# Swapping side chains on a nanobody against a CdiI immunity protein

The target is a CdiI immunity protein domain-containing protein from Alphaproteobacteria.

Target sequence: MRASPEFLKFGRWFMQDISGGAPTLDEMYDFVLNLFRGEERVRLRQFIDRALREASDETLKGLWKETDADIYFPTAQDLRAFLTGARDRL

Starting nanobody, numbered sequentially: QVQLVEYGGGSVQAGGYLRLSCVASGSISSFAQMGWYRQAPGKERELVASILSDGDPSYADSVKGRFTISRDNAKNTVYLQMNSLKPEDTAVYYCAAIRRLGYMEFYWGQGTQVTVSS

A model of the two together, with the target as the first chain:
Amino acid sequence: MRASPEFLKFGRWFMQDISGGAPTLDEMYDFVLNLFRGEERVRLRQFIDRALREASDETLKGLWKETDADIYFPTAQDLRAFLTGARDRL
Amino acid sequence: QVQLVEYGGGSVQAGGYLRLSCVASGSISSFAQMGWYRQAPGKERELVASILSDGDPSYADSVKGRFTISRDNAKNTVYLQMNSLKPEDTAVYYCAAIRRLGYMEFYWGQGTQVTVSS
Repeated sequence: MRASPEFLKFGRWFMQDISGGAPTLDEMYDFVLNLFRGEERVRLRQFIDRALREASDETLKGLWKETDADIYFPTAQDLRAFLTGARDRL
Repeated sequence: QVQLVEYGGGSVQAGGYLRLSCVASGSISSFAQMGWYRQAPGKERELVASILSDGDPSYADSVKGRFTISRDNAKNTVYLQMNSLKPEDTAVYYCAAIRRLGYMEFYWGQGTQVTVSS
């Protein structure tokens, strides 16, 4: 399983804020997920849902690493919770 | 660095209207999204409205049909027209902007108070 273009675009937003304020996770979800409209939003939700259903913990960590996101998840369970939160808002 | 400053807050009676402005100290054309959050006393900050760089707006269900977000890149300004105001719209309203230029940038304004009396 390889990261979709939508998943790469999504994950790259989740990095340390070096300029300006420090958003909460909910604020990041609000702004980042609202960048995805129409079919792009549908494809992102479908990819995350499939990854949560089908990917092993190692595969899922690999997908997240492909995004170059700066946020680290100590366990695969933490990553699954984060992606579930995103999927449920899409 | 970009500074965001909100204007237009104040007190109105229920059913009234206000127009908020968010003026940026620099160009807003590079922001992927700008928007308005609000925070009522004792509540969490919530996203009220946002607008993409191409002008595509999005609204929270609680304000759809009453609030309109717009942007004017030439004036480096984002507006929130608030009509049919209700007491539950009482909050501090914050402008926010997000862009990614090599790394993430996320900016907040200082906030402007909106008070709606019954």

Every structure and binding outcome here is computed, and none is measured.

1. Problem: The binder's Gln33 touches target Phe31 and Leu35 and hydrogen-bonds to the Phe31 backbone, while its Asp56 salt-bridges target Arg37. Should we expect Gln33Glu with Asp56Tyr to boost binding? Solution: No, expect little change. Glu33 bonds to target Asn34 instead, and Tyr56 rests against Arg37. Binder Asp54 takes over the salt bridge, which may even out the trade. The starting design remains the baseline.

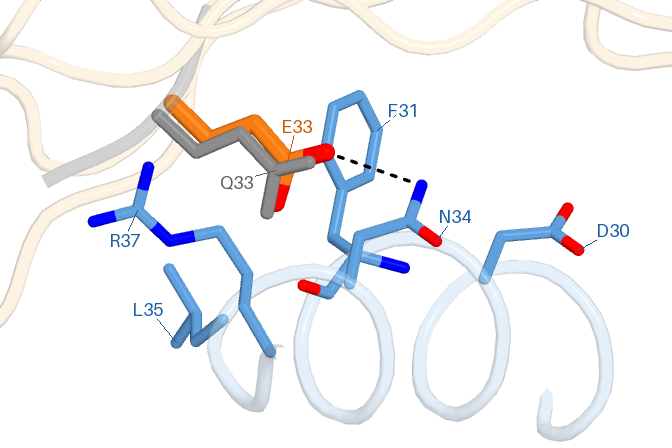
Gln33Glu near target Phe31 and Asn34, with the old side chain gray, the new one orange and target residues blue. Here and below, any dashes link polar atoms that lie close in one sampled model; the text follows the consensus of the predictions, so the two can differ.

2. Problem: The binder's Tyr103 only grazes target Met15 and Ser19. Briefly, what does Tyr103Ala do to binding? Solution: Essentially nothing is predicted to change, so the baseline stays. Alanine just brushes target Asp17, and the ring appears dispensable here.

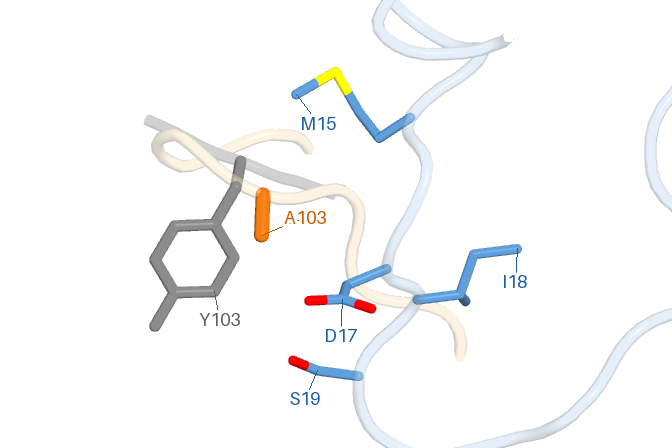
Tyr103Ala beside target Met15, Asp17 and Ser19.

3. Problem: The binder's Leu52 lies against target Leu35 and Arg37, while its Ser50 and Ser58 skim target Asn34 and Arg37. Do Ser50Ala, Leu52Asn and Ser58Asp reduce affinity? Solution: Yes, predicted affinity falls. Asn52 hardly reaches Arg37, Ala50 has no stable partner, and binder Asp56 loses its salt bridge. Giving up leucine's nonpolar surface may contribute.

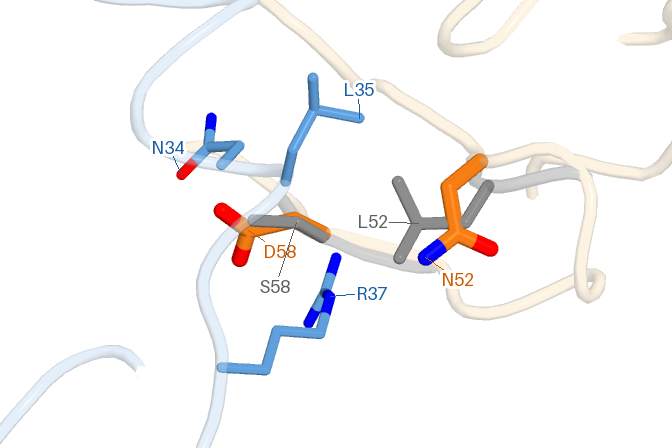
Leu52Asn and Ser58Asp near target Asn34, Leu35 and Arg37.

4. Problem: The binder's Ser58 lightly touches target Asn34 and Arg37, as its Tyr103 does target Met15 and Ser19. Should Ser58Asp with Tyr103Phe boost binding? Solution: No, expect a decline. Phe103 meets target Ser19, but binder Tyr37 loses its hydrogen bond to the backbone of target Glu27. Ser58Asp also appears in the previous mutant, making it a suspect, though an unproven one.

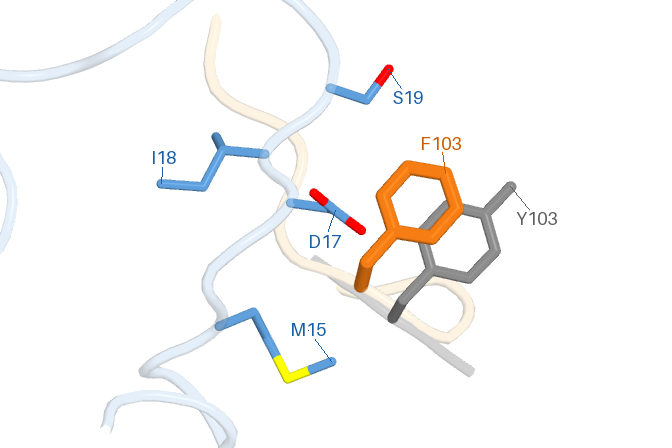
Tyr103Phe beside target Met15 and Ser19.

5. Problem: The binder's Phe106 contacts target Pro23 and Phe31 and pairs backbones with Ser19 and Gly21. Its Gln33 and Asp56 still engage target Phe31 and Arg37. How do Gln33Glu, Asp56Tyr and Phe106Trp affect binding? Solution: They improve predicted binding and form the new baseline. Trp106 keeps the old contacts and adds target Glu27 and Met28. The other two swaps were neutral together in mutant 1, so the larger ring probably earns the gain.

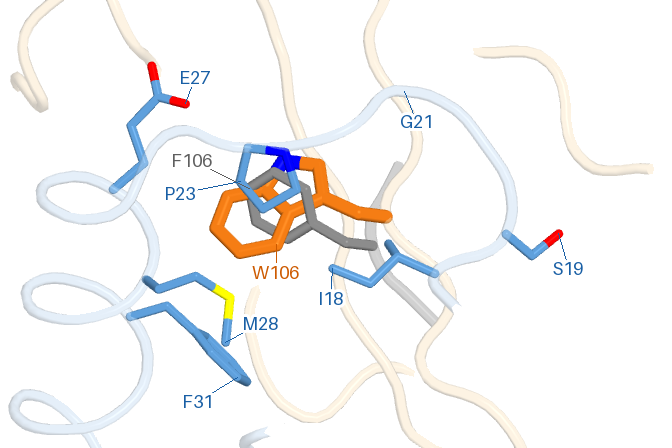
Phe106Trp among target Pro23, Glu27, Met28 and Phe31.

6. Problem: The binder's Glu33 rests on target Phe31. Does Glu33Tyr reduce affinity? Solution: Yes, modelled affinity drops sharply. Tyrosine still touches Phe31, but binder Ser50 loses its hydrogen bond to target Asn34, and binder Ala32 leaves Phe31. The bulky ring may unsettle its neighbors.

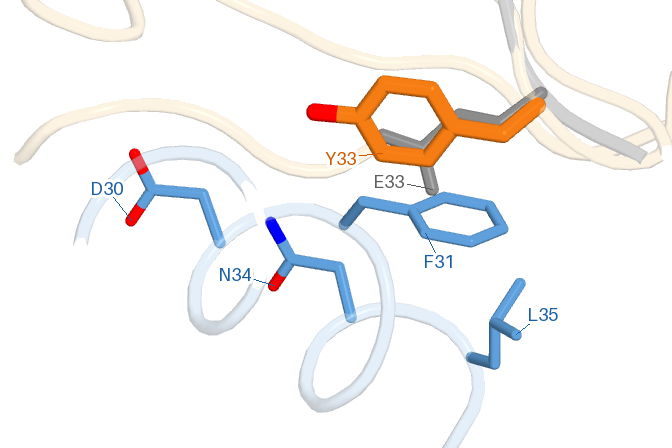
Glu33Tyr near target Phe31 and Asn34.

7. Problem: In the binder's CDR3 loop, Ile98 touches target Phe31, and Met104 nestles among target Trp13, Ile18, Met28 and Phe31. Should Ile98Leu with Met104Leu boost binding? Solution: Yes, a large boost is predicted, and both join the baseline. Leu98 adds target Trp13, while Leu104 trades Phe31 for target Met15. Leucine's shape may suit this hydrophobic patch better, though neither swap can be credited alone.

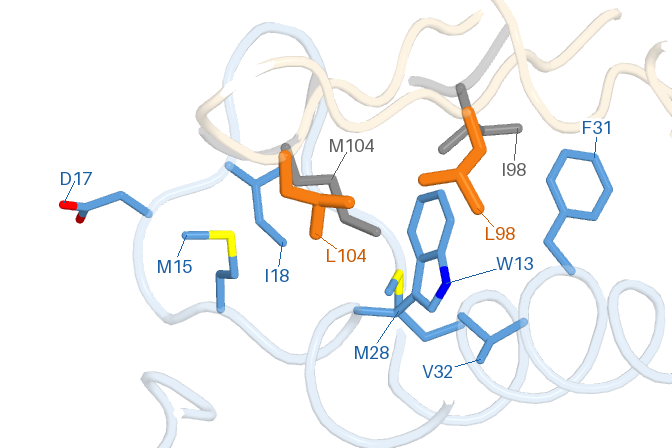
Ile98Leu and Met104Leu among target Trp13, Met15, Met28 and Phe31.

8. Problem: The binder's Leu52 contacts target Asn34, Leu35 and Arg37, its Asp54 salt-bridges Arg37, and its Tyr103 meets target Ser19. What do Leu52Tyr, Asp54Phe and Tyr103Lys do to binding? Solution: They severely impair predicted binding, and no reliable pose emerges. Crowding Arg37 with rings while removing its charge partner is one possible cause.

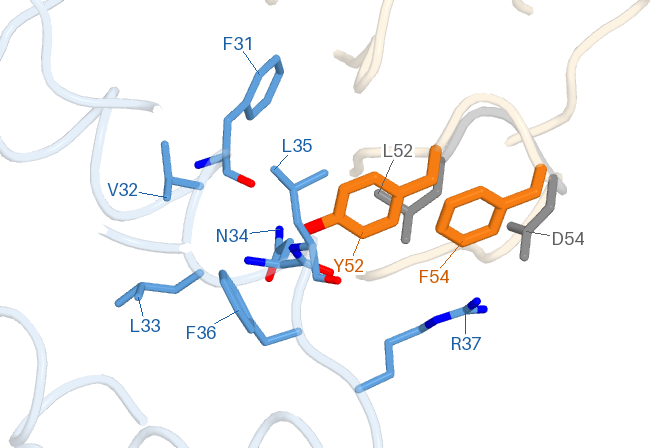
Leu52Tyr and Asp54Phe, overlaid on the baseline pose near target Asn34, Leu35 and Arg37.

9. Problem: The binder's Ser50 hydrogen-bonds to target Asn34, which its Ser58 only brushes. Do Ser50Ala and Ser58Ala reduce affinity? Solution: Yes, a steep fall is predicted, and the binder's placement becomes uncertain. Alanine has no hydroxyl, so losing the Ser50 bond is a plausible reason.

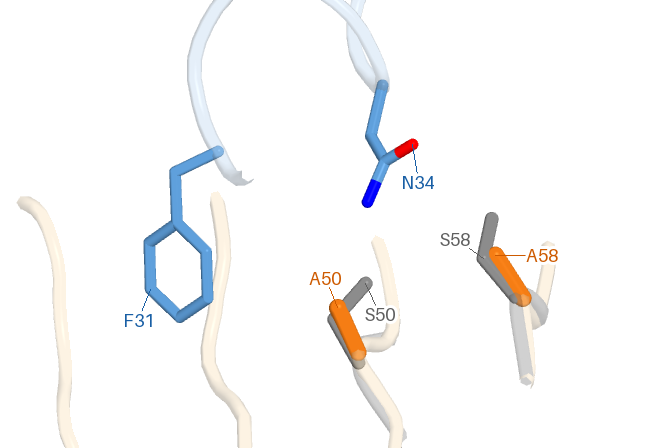
Ser50Ala and Ser58Ala, overlaid on the baseline pose beside target Phe31 and Asn34.

10. Problem: The binder's Leu104 sits among target Trp13, Met15, Ile18 and Met28. Should Leu104Lys boost binding? Solution: No, expect a major decline. The mutant has no dependable pose, probably because burying a charge among these oily side chains is costly.

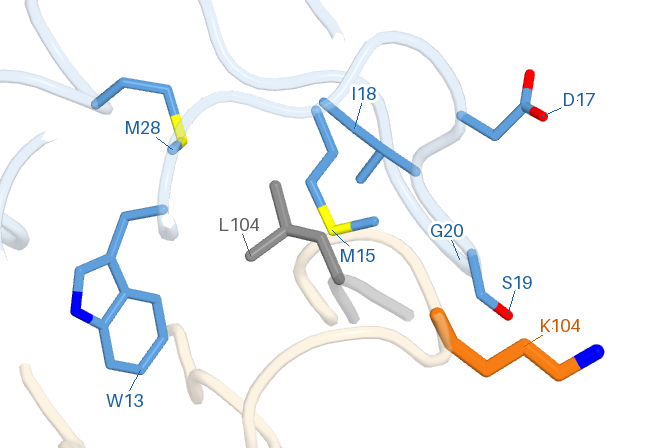
Leu104Lys, overlaid on the baseline pose among target Trp13, Met15, Ile18 and Met28.

11. Problem: The binder's Glu33 and Ala96 touch target Phe31, with Glu33 also bonding to target Asn34. Its Arg100 lies on target Trp13 and bonds to the Arg12 backbone. How does binding respond to Glu33Tyr, Ala96Val and Arg100Tyr? Solution: It is predicted to suffer badly. Tyr33 spreads onto target Asp30, Val96 loses steady contact, and Tyr100 reaches target Met15 but drops the backbone bond. Glu33Tyr already hurt alone and may explain much of this.

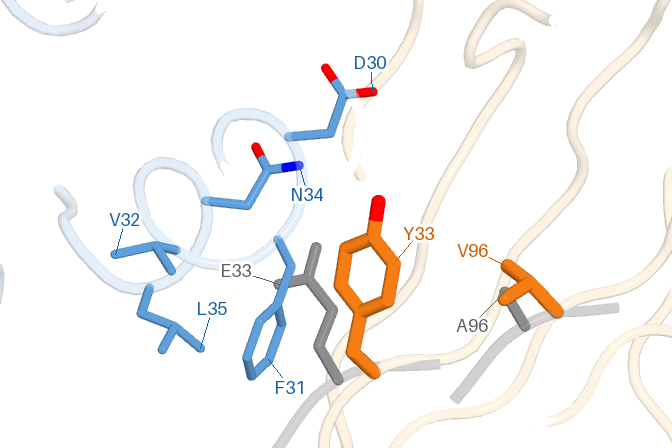
Glu33Tyr and Ala96Val around target Asp30, Phe31 and Asn34.

12. Problem: The binder's Ser50 bonds to target Asn34, and its Leu98 spans target Trp13 and Phe31. Do Ser50His and Leu98Ile reduce affinity? Solution: Yes, computed affinity falls greatly. His50 presses on target Asp30 and Phe31 without the Asn34 bond, and Ile98 loses Trp13. Either loss could matter.

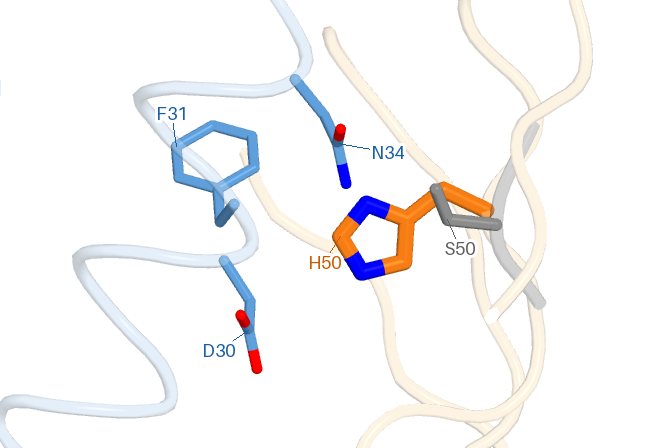
Ser50His beside target Asp30, Phe31 and Asn34.

13. Problem: The binder's Leu104 fills the space between target Trp13, Met15, Ile18 and Met28. Should we expect Leu104Ala to boost binding? Solution: No, expect it to weaken. Alanine merely grazes the patch, and binder Trp106 loses its backbone bonds to target Ser19 and Gly21. Leucine's bulk likely helps seat the loop.

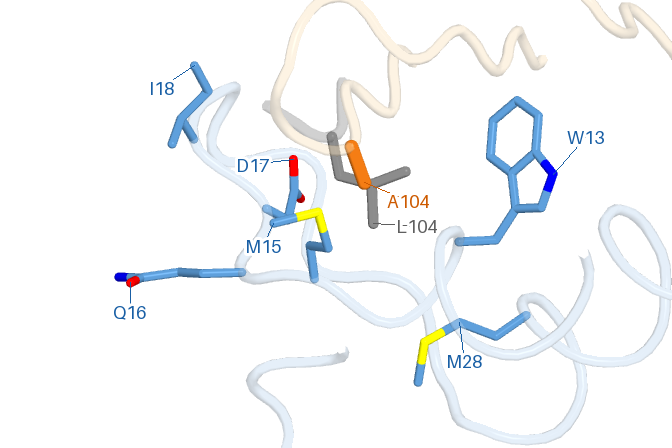
Leu104Ala among target Trp13, Met15, Ile18 and Met28.

14. Problem: The binder's Ser50 bonds to target Asn34, and its Leu104 occupies the hydrophobic patch by target Trp13. Briefly, what do Ser50Gln and Leu104Arg mean for binding? Solution: A heavy predicted loss, with no trustworthy pose. Arginine probably shares lysine's charge problem, and the longer glutamine may add to it.

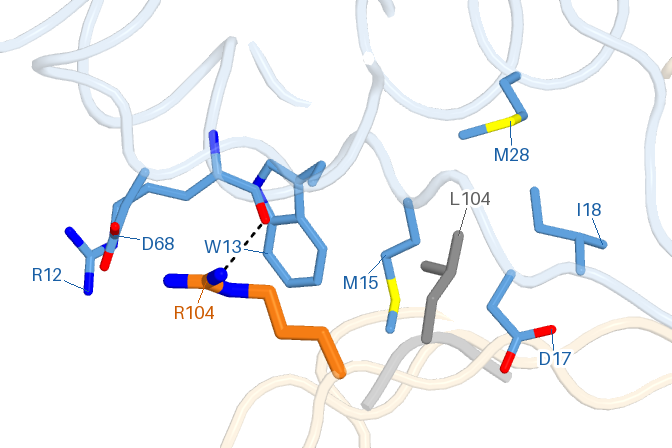
Leu104Arg, overlaid on the baseline pose near target Trp13, Met15 and Ile18.

15. Problem: The binder's Leu98 contacts target Trp13 and Phe31. Does Leu98Met reduce affinity? Solution: No, it raises predicted affinity and enters the baseline. Methionine keeps both contacts and adds target Val32, probably because its longer, flexible chain reaches farther into the patch.

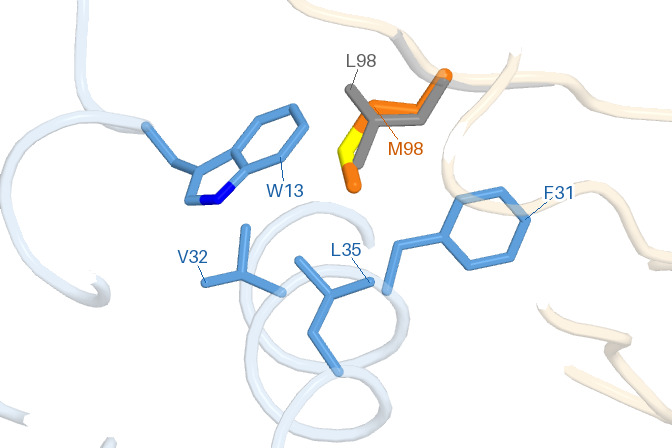
Leu98Met beside target Trp13, Phe31 and Val32.

16. Problem: The binder's Glu33 bonds to target Asn34, its Tyr56 leans on target Arg37, and its Met98 reaches target Val32. Should reverting with Glu33Gln, Tyr56Asp and Met98Leu boost binding? Solution: No, expect a steep decline. Gln33 regains its bond to the target's Phe31 backbone and Asp56 its salt bridge, but Leu98 loses Val32, and binder Tyr37 leaves target Asp30. Undoing Met98 likely explains part of the drop.

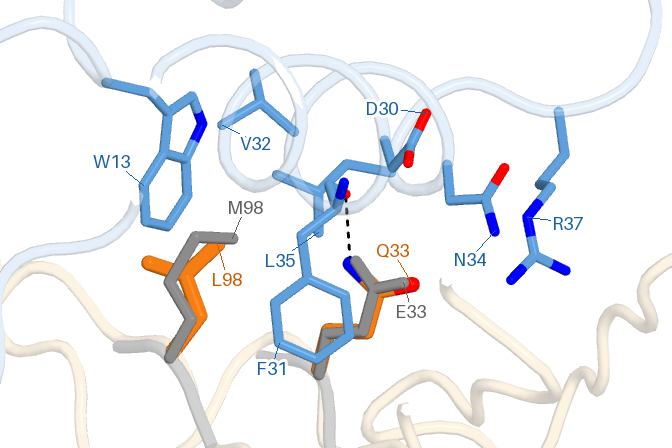
Glu33Gln and Met98Leu near target Trp13, Phe31, Val32 and Asn34.

17. Problem: The binder's Pro57 has no stable contact, its Ser58 skims target Asn34, and its Leu104 sits in the target's hydrophobic patch. How do Pro57Glu, Ser58Glu and Leu104Asn affect binding? Solution: They greatly impair modelled binding and leave the pose unresolved. Polar asparagine probably suits the patch poorly, though the glutamates may share the blame.

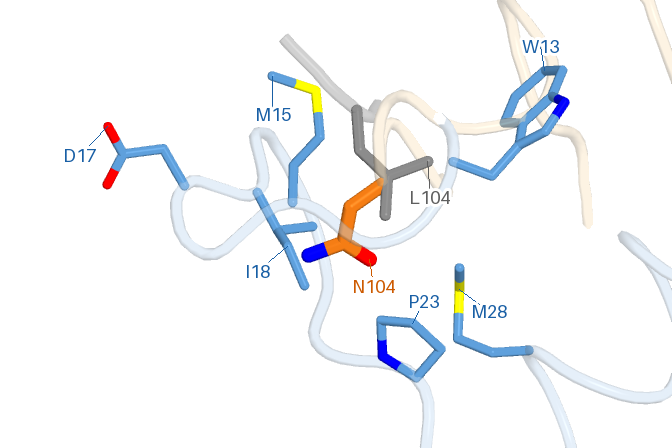
Leu104Asn, overlaid on the baseline pose among target Trp13, Met15, Ile18 and Met28.

18. Problem: The binder's Gly35 grazes target Phe31, its Tyr56 rests on target Arg37, and its Tyr107 covers target Gly20. Do Gly35Ser, Tyr56Gly and Tyr107Phe reduce affinity? Solution: Yes, a large reduction is predicted. Gly56 scarcely reaches Arg37, and neither Ser35 nor Phe107 holds a steady contact. Lost packing is a likely cause, but no swap is isolated.

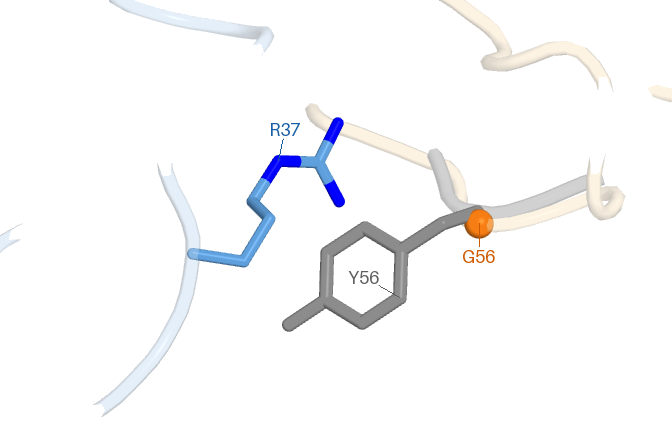
Tyr56Gly beside target Arg37.

The best design overall is mutant 15, which carries Gln33Glu, Asp56Tyr, Ile98Met, Met104Leu and Phe106Trp. Its interface is modelled with confidence, and it is predicted to bind far better than the start.

Final sequence: QVQLVEYGGGSVQAGGYLRLSCVASGSISSFAEMGWYRQAPGKERELVASILSDGYPSYADSVKGRFTISRDNAKNTVYLQMNSLKPEDTAVYYCAAMRRLGYLEWYWGQGTQVTVSS

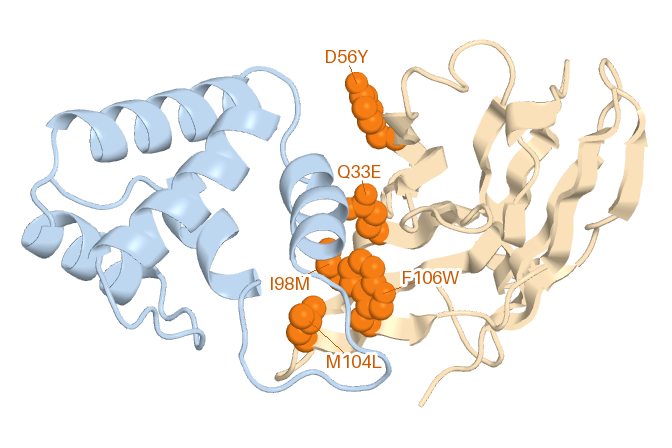
The final complex, with the target pale blue, the binder pale orange and the changed side chains as orange spheres.

What does this target want from a binder? The predictions favor hydrophobic CDR3 side chains fitted to the surface around target Trp13, Met28 and Phe31. On the binder, that means a long, flexible methionine at 98, leucine at 104 and a broad tryptophan at 106, with the loop's backbone bonded to target Ser19 and Gly21.

Around that core, they favor keeping binder Glu33 and Ser50 as hydrogen-bond partners for target Asn34, and binder Leu52 and Tyr56 against target Arg37, although this evidence comes mostly from combined swaps. They most clearly disfavor a positive charge or a tiny side chain at binder position 104, and tyrosine at 33. Every mutant that replaces binder Ser50 or Ser58 also fares worse, always alongside other swaps, so leaving both serines alone is the cautious choice.